# Editing a minibinder against a Hint domain

The binder covers a surface where a target helix lies beside several strands and their neighboring loops. The target is a Hedgehog/Intein (Hint) domain-containing protein from Acetobacteraceae, and the binder is an 83-residue helical minibinder. Every structure and outcome here comes from prediction, and none is measured.

Target sequence: MAHMPSSPAEQPLGRGRIVLTRRGLCTVLAEEGNSLVLCPIHEAPALTHRADIPLTWRDELILGLKQNAVVRAIPFLKQRQAVTPQPASLSAFTLTQLRLRTHRELQVNALESDRLPFFSGRHARNRLHATHVS

Starting binder: MSKKEKKRTLKKMKKLMAELISLAREYKKVSGGEREKILKKMRKKLRKLEKLFAPYFAATESAEADATFVFILKFEQFLASLQ

In silico complex, binder last:
Amino acid sequence: MAHMPSSPAEQPLGRGRIVLTRRGLCTVLAEEGNSLVLCPIHEAPALTHRADIPLTWRDELILGLKQNAVVRAIPFLKQRQAVTPQPASLSAFTLTQLRLRTHRELQVNALESDRLPFFSGRHARNRLHATHVS
Amino acid sequence: MSKKEKKRTLKKMKKLMAELISLAREYKKVSGGEREKILKKMRKKLRKLEKLFAPYFAATESAEADATFVFILKFEQFLASLQ
């Protein structure tokens, strides 16, 4: 194999593809142009979230995660150039569970957006619950 | 979700997205109490779009679903920036 033609910018990553961001590992849920919809992956998070989907042991093995890993169905935007694709993808089973839970979270998000104008600018688009104590 | 339901839902979502774009343009042109009225309309239509989108996204993987998802999240960011 003398050549490997391709530019990362020309190839779609594919739904379920694992990427690395400043926030850590994430998976691609949707892709349009230079925009990615991502969900974060957490290993043994200190706080559970209603939108957490446990990874299968096979997913954990492929990703090099030890145990109690979850994907959190709280989608957020990133640009394609802000991620580093990994040579791994979620299993079809886990991706299906993620799509179903994202459905529920979209409905909940629509209801919650009426309660308050977004709090101060510090959490305008962050759907992950950070601890309030810090 | 049937092929017929998917087509109907996509048409409704496209109309809502066009209406949201129009409202965002109107928001930029007005001031005072009129802005608050428009903001309320945008939130309600975005919720309606999200409710239509959720089963559409769950039912199929398509370029149209991906584009709609990106639109929804970008519009949420836009609304958040107005606070």

Each round edits the parent sequence, the best binder so far, and is compared with it.

## Round 1: F53H and F69G

Q: What happens when two phenylalanines in the binder's second and third helices become histidine and glycine?

A: The design scores far below the parent sequence and is dropped. Phe53 rests against target Leu106, while Phe69 touches target Leu29, Ala30, Val37, Pro75, Thr102 and Leu106. The edited binder has no reliable placement, which suggests that at least one ring is a hydrophobic anchor.

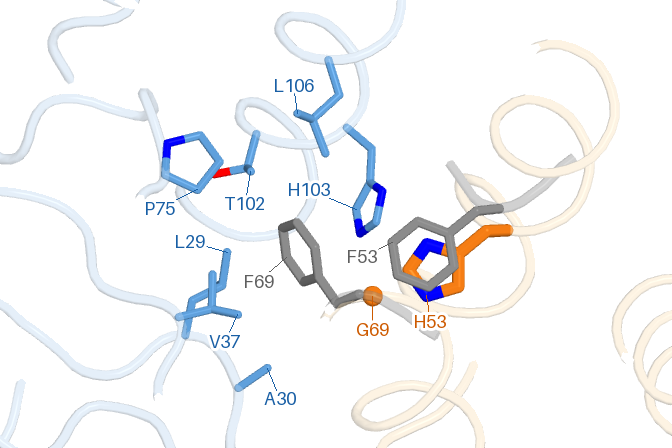
F69G and F53H near target Leu29, Val37 and Leu106, with old side chains gray, new ones orange and target residues blue. Throughout, dashed lines are the polar contacts of just the one model drawn; the text goes by what most predictions agree on, which may be fewer bonds.

## Round 2: E61R and F69L

Q: How does a charge reversal in the binder's loop fare alongside leucine at 69?

A: It is predicted to bind worse and is discarded. Arg61 hydrogen-bonds to target Thr96 but replaces a salt bridge to target Arg99 with a like-charge pairing. Leu69 keeps only target Leu29 and Val37, so it may be too small for this site.

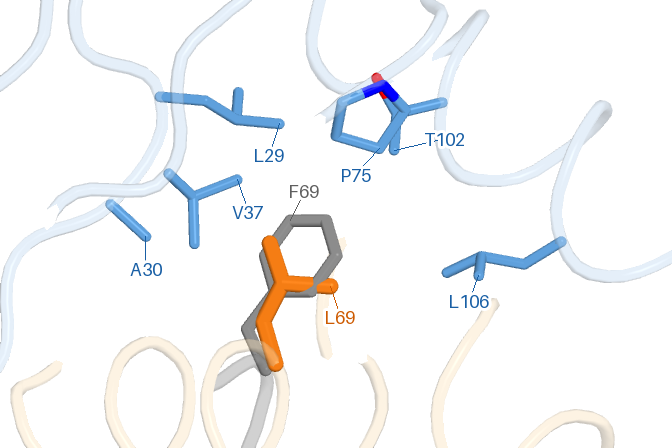
F69L beside target Leu29, Ala30, Val37 and Pro75.

## Round 3: E76V and A80G

Q: Do smaller side chains late in the third helix matter?

A: The design scores level with the parent sequence, which stays. Glu76 only grazes target Phe118, and Val76 has no stable partner. Gly80 just brushes target Arg122, so little is traded.

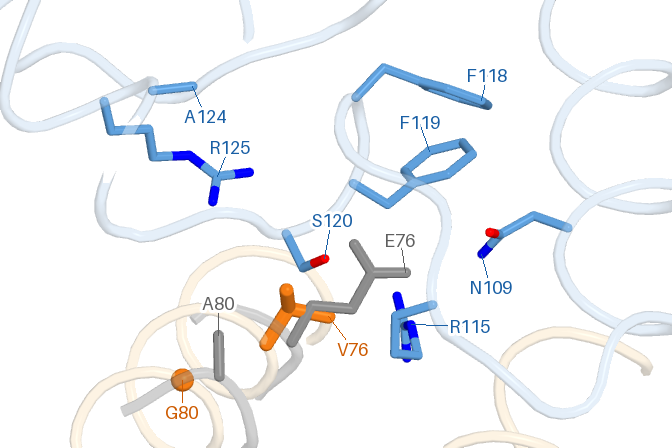
E76V and A80G near target Phe118, Phe119 and Ser120.

## Round 4: S2T and E50T

Q: What does threonine do near the N-terminus and in the second helix?

A: The pair is computed to be favorable and joins the parent sequence. Position 2 stays off the target. Glu50 skims target Asn109 and Ala110, whereas Thr50 settles against Leu106 and Ala110. A short, uncharged side chain plausibly suits that nonpolar patch, though neither edit is tested alone.

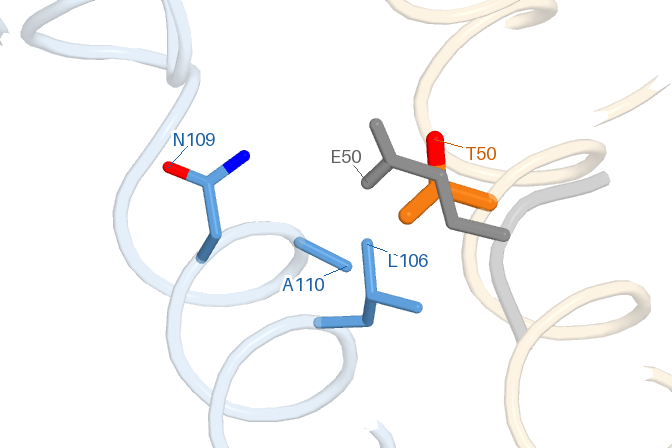
E50T beside target Leu106, Asn109 and Ala110.

## Round 5: R43V and R47A

Q: What follows from removing two arginines from the second helix?

A: Predicted binding is about unchanged, and the edits are not kept. Arg47, initially salt-bridged to target Asp114, by now only grazes the target, as does Ala47. Val43 gains just a faint touch on target Ser113.

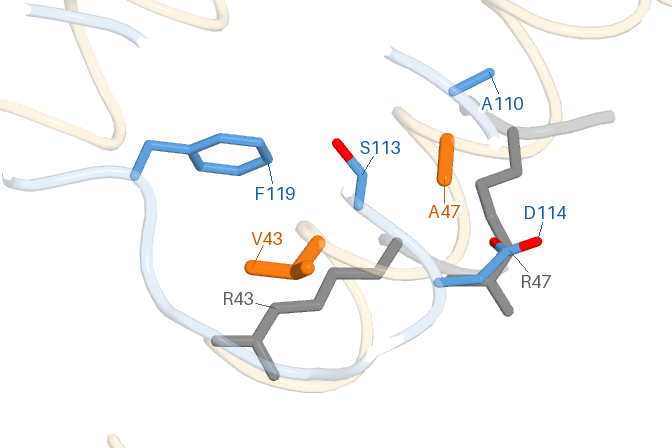
R47A and R43V near target Ala110, Ser113 and Asp114.

## Round 6: R47A and K51M

Q: And if R47A is paired with methionine at 51?

A: This design scores above the parent sequence, and both edits carry forward. Ala47 remains peripheral. Lys51 hardly reaches target Ala110, but Met51 lies against both Gln107 and Ala110. Its flexible, nonpolar chain may cover this helix face better, although the gain belongs to the pair.

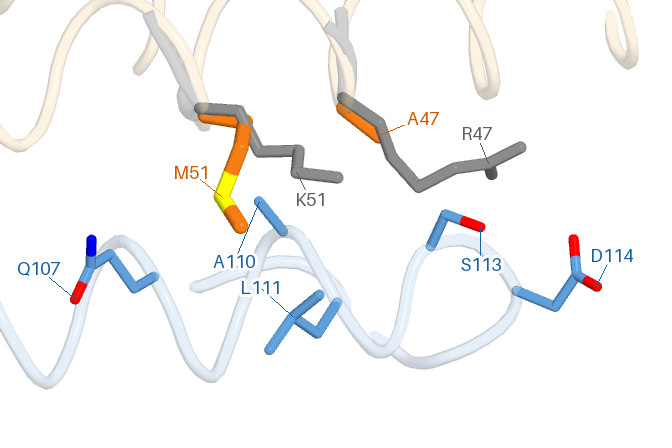
K51M and R47A near target Gln107, Ala110 and Leu111.

## Round 7: A58L

Q: How does leucine fare at the end of the second helix?

A: It is predicted to bind better and enters the parent sequence. Ala58 touches only target His103. Leu58 also reaches target Leu100, and its backbone hydrogen-bonds to Arg99. Elsewhere, binder Phe57 gains target Leu106 and binder Glu76 gains target Phe119. This lone edit earns the credit, probably through added hydrophobic contact.

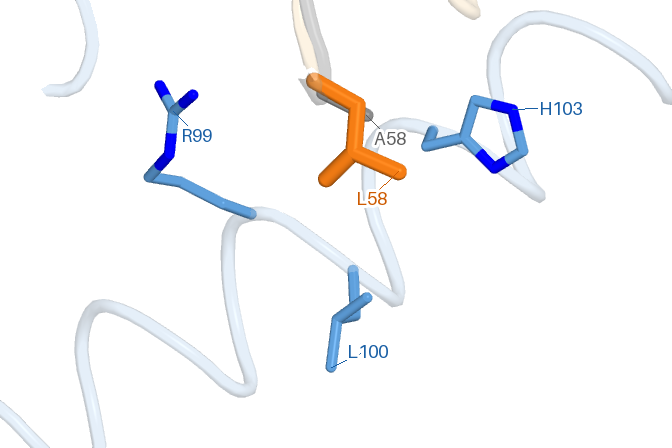
A58L beside target Arg99, Leu100 and His103.

## Round 8: L58H and T60Y

Q: What about aromatic rings at 58 and at loop position 60?

A: They are computed to be unfavorable and are set aside. His58 still meets target Leu100 and His103 but loses the backbone bond to Arg99, which Tyr60 now makes. The binder shifts and its Phe57 leaves target Leu106, suggesting a poorer fit.

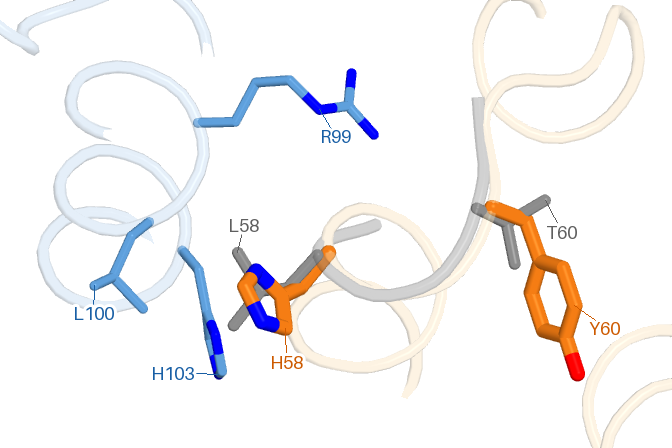
L58H and T60Y near target Arg99, Leu100 and His103.

## Round 9: M51W and T60D

Q: How do a bulkier 51 and an acidic 60 compare?

A: The result is a tie, so the parent sequence stands. Trp51 covers the same target residues as Met51 now does: Gln107, Ala110 and Leu111. Asp60, like Thr60, scarcely reaches target Arg99.

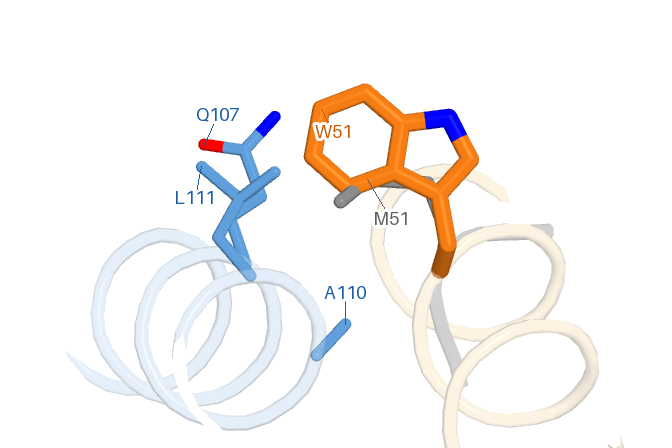
M51W against target Gln107, Ala110 and Leu111.

## Round 10: A54G and V70W

Q: What if the second helix loses a methyl group and the third gains tryptophan?

A: The design scores far below the parent sequence and goes no further. Gly54 loses alanine's contact with target Leu106. Trp70 keeps valine's target partners Glu32 and Leu77 and hydrogen-bonds to Ser35, but binder Phe57 leaves target Thr102 and Leu106. Glycine may loosen the helix, or tryptophan may crowd the interface.

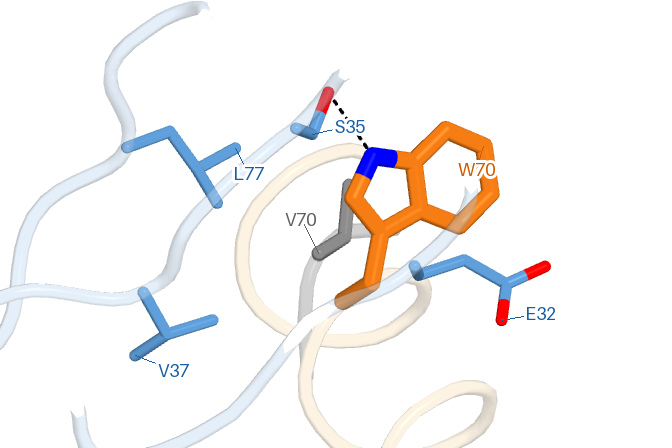
V70W near target Glu32, Ser35 and Leu77.

## Round 11: L46Q and F57H

Q: What do two more polar residues do in the second helix?

A: Predicted binding is worse, and neither is kept. Position 46 has no stable target contact either way. His57 retains the backbone bond to target Arg99 but loses phenylalanine's packing against Leu29, Arg99, Thr102 and Leu106. A smaller, polar ring seems poorly suited there.

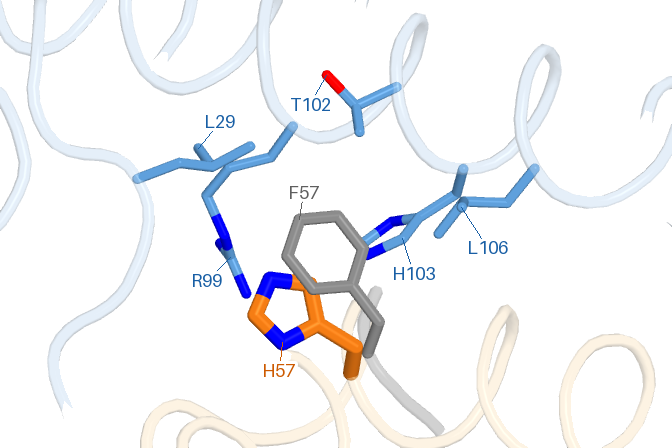
F57H among target Leu29, Arg99, Thr102 and Leu106.

## Round 12: A59G and I72R

Q: Do edits at two positions without steady target contacts register?

A: They are computed to be unfavorable and are dropped. Gly59 still makes no contact. Arg72 reaches target Leu106, while binder Ala54 and Phe57 lose it. Arginine may intrude on that nonpolar cluster, or glycine may weaken the helix end.

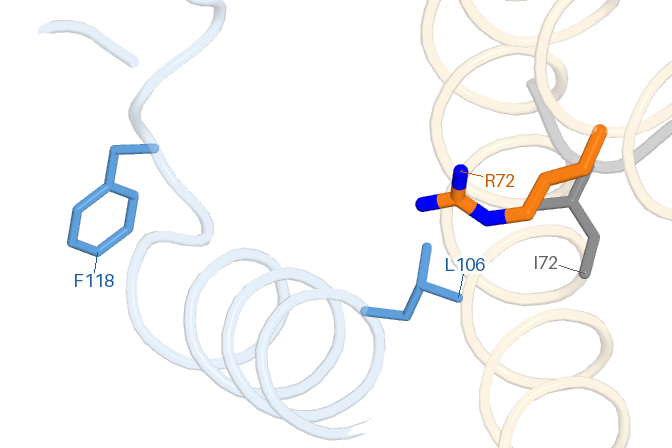
I72R near target Leu106 and Phe118.

## Round 13: L39Y and E76K

Q: What comes of tyrosine in the second helix and a charge reversal in the third?

A: The design scores about the same, leaving the parent sequence in place. Lys76 gives up glutamate's contacts with target Pro117 and Phe119, including a hydrogen bond to the Phe119 backbone. Tyr39 newly meets target Phe118, which may compensate.

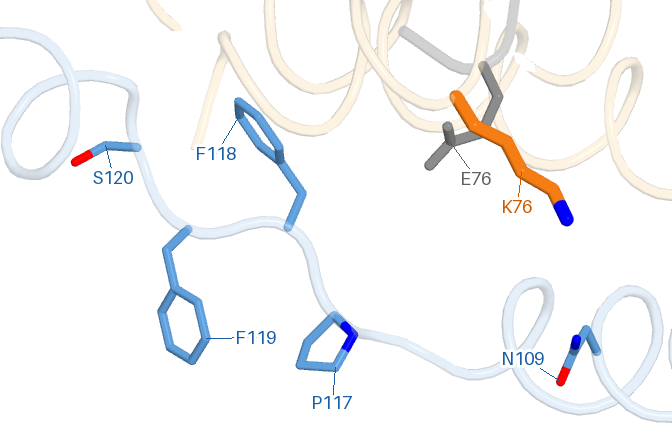
E76K near target Asn109, Pro117 and Phe119.

## Round 14: R43V and K74R

Q: How does R43V fare with arginine at 74 in the third helix?

A: The computed effect is neutral, and nothing carries forward. Position 43 stays marginal near target Ser113. Arg74 trades lysine's contact with target Leu77 for a hydrogen bond to Ser35, apparently an even exchange.

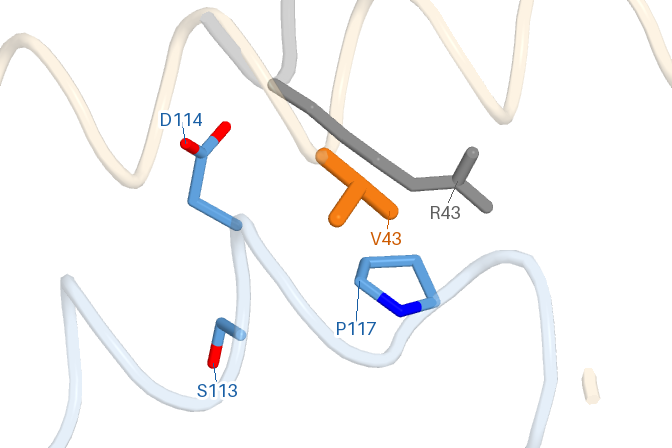
R43V near target Ser113, Asp114 and Pro117.

## Round 15: A54G and F57L

Q: What if A54G accompanies leucine at 57?

A: The binder is predicted to bind worse, so the parent sequence holds. Gly54 again loses target Leu106. Leu57, like His57, keeps the backbone bond to target Arg99 without the ring's packing, suggesting that hydrophobicity alone is not enough.

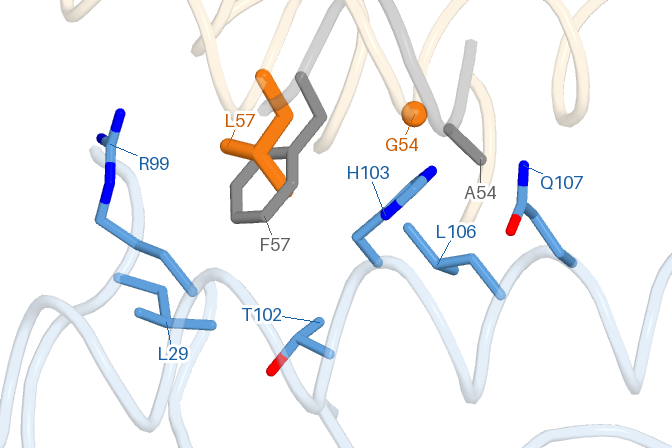
F57L and A54G near target Leu29, Thr102 and Leu106.

## Round 16: E61R and A67L

Q: How does E61R behave with leucine at 67 in the third helix?

A: It scores on a par with the parent sequence and is not adopted. Arg61 still lies against target Arg15 and Arg99, despite losing the salt bridge. Leu67, like alanine, touches target Glu32. The bridge looks dispensable here, hinting that round 2 suffered more from F69L.

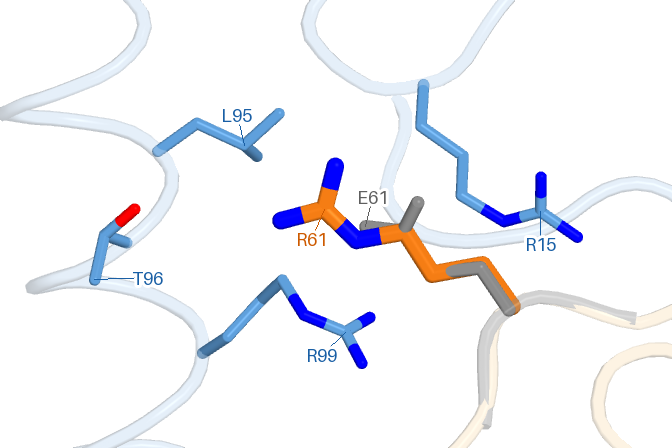
E61R near target Arg15, Thr96 and Arg99.

## Round 17: L46V and F53L

Q: What happens when two hydrophobic residues in the second helix shrink?

A: The pair is computed to be unfavorable and is discarded. Position 46 remains off the target. Leu53 only skims target Leu106, where phenylalanine sits firmly, and binder Phe57 also loses that contact. Leucine may lack the reach, though Val46 could disturb the binder's fold.

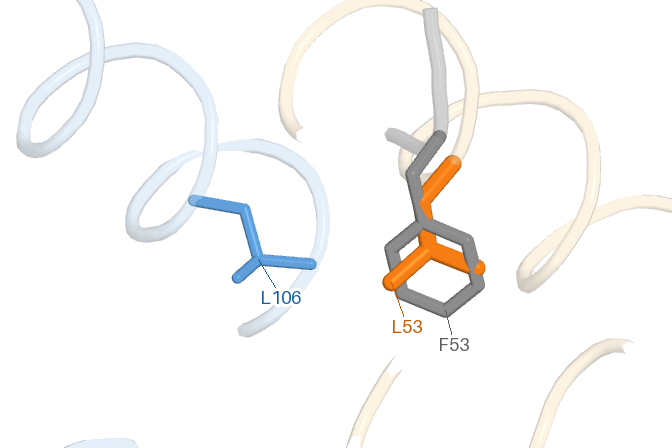
F53L beside target Leu106.

## Round 18: L58E and L73I

Q: How do glutamate at 58 and isoleucine at 73 in the third helix fare?

A: The design scores below the parent sequence and is not kept. Glu58 preserves leucine's contacts and adds a hydrogen bond to target His103, but puts charge beside Leu100. Ile73 keeps target Val37, Leu77 and Phe119 while losing Pro75 and Phe76. Either the charge or the altered branching could be responsible.

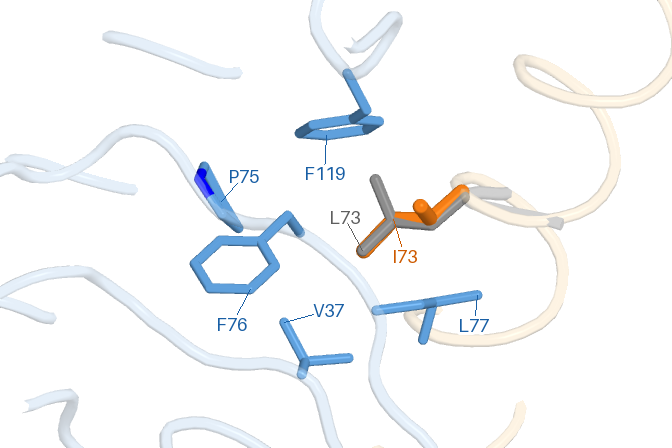
L73I near target Val37, Pro75, Phe76 and Leu77.

## The resulting design

The best design, from round 7, carries S2T, R47A, E50T, K51M and A58L. It scores far above the start, with a confidently modelled interface.

Final binder: MTKKEKKRTLKKMKKLMAELISLAREYKKVSGGEREKILKKMRKKLAKLTMLFAPYFLATESAEADATFVFILKFEQFLASLQ

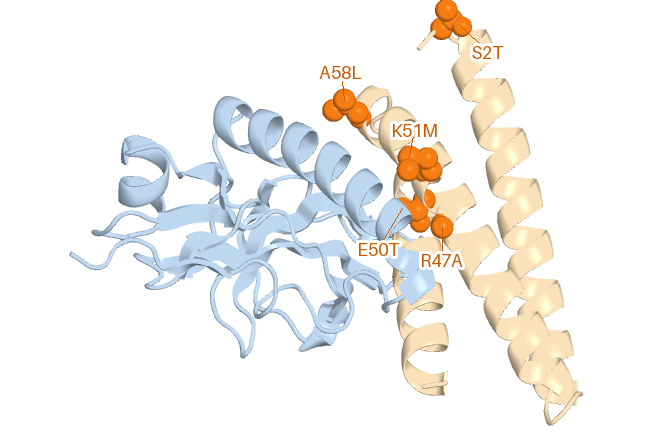
The final complex, with the target pale blue, the binder pale orange and side chains that differ from the start as orange spheres.

## What this target wants

The predictions favor a hydrophobic core around target Leu29, Val37, Thr102 and Leu106, supplied by binder Phe53, Phe57 and Phe69, with Ala54 alongside. Along the target helix, they favor leucine at binder position 58, a short uncharged residue at 50, and methionine or tryptophan at 51. Over the target strands, they favor keeping binder Val70 and Leu73.

Binder Asp66 forms a salt bridge with target Arg15, but its importance is untested. Binder positions 43, 47, 61, 67, 74 and 76 appear more tolerant.

The predictions disfavor smaller replacements for the three phenylalanines, glycine at 54 or 59, histidine or glutamate at 58, tryptophan at 70 and arginine at 72. All these warnings come from paired edits, so individual blame remains uncertain.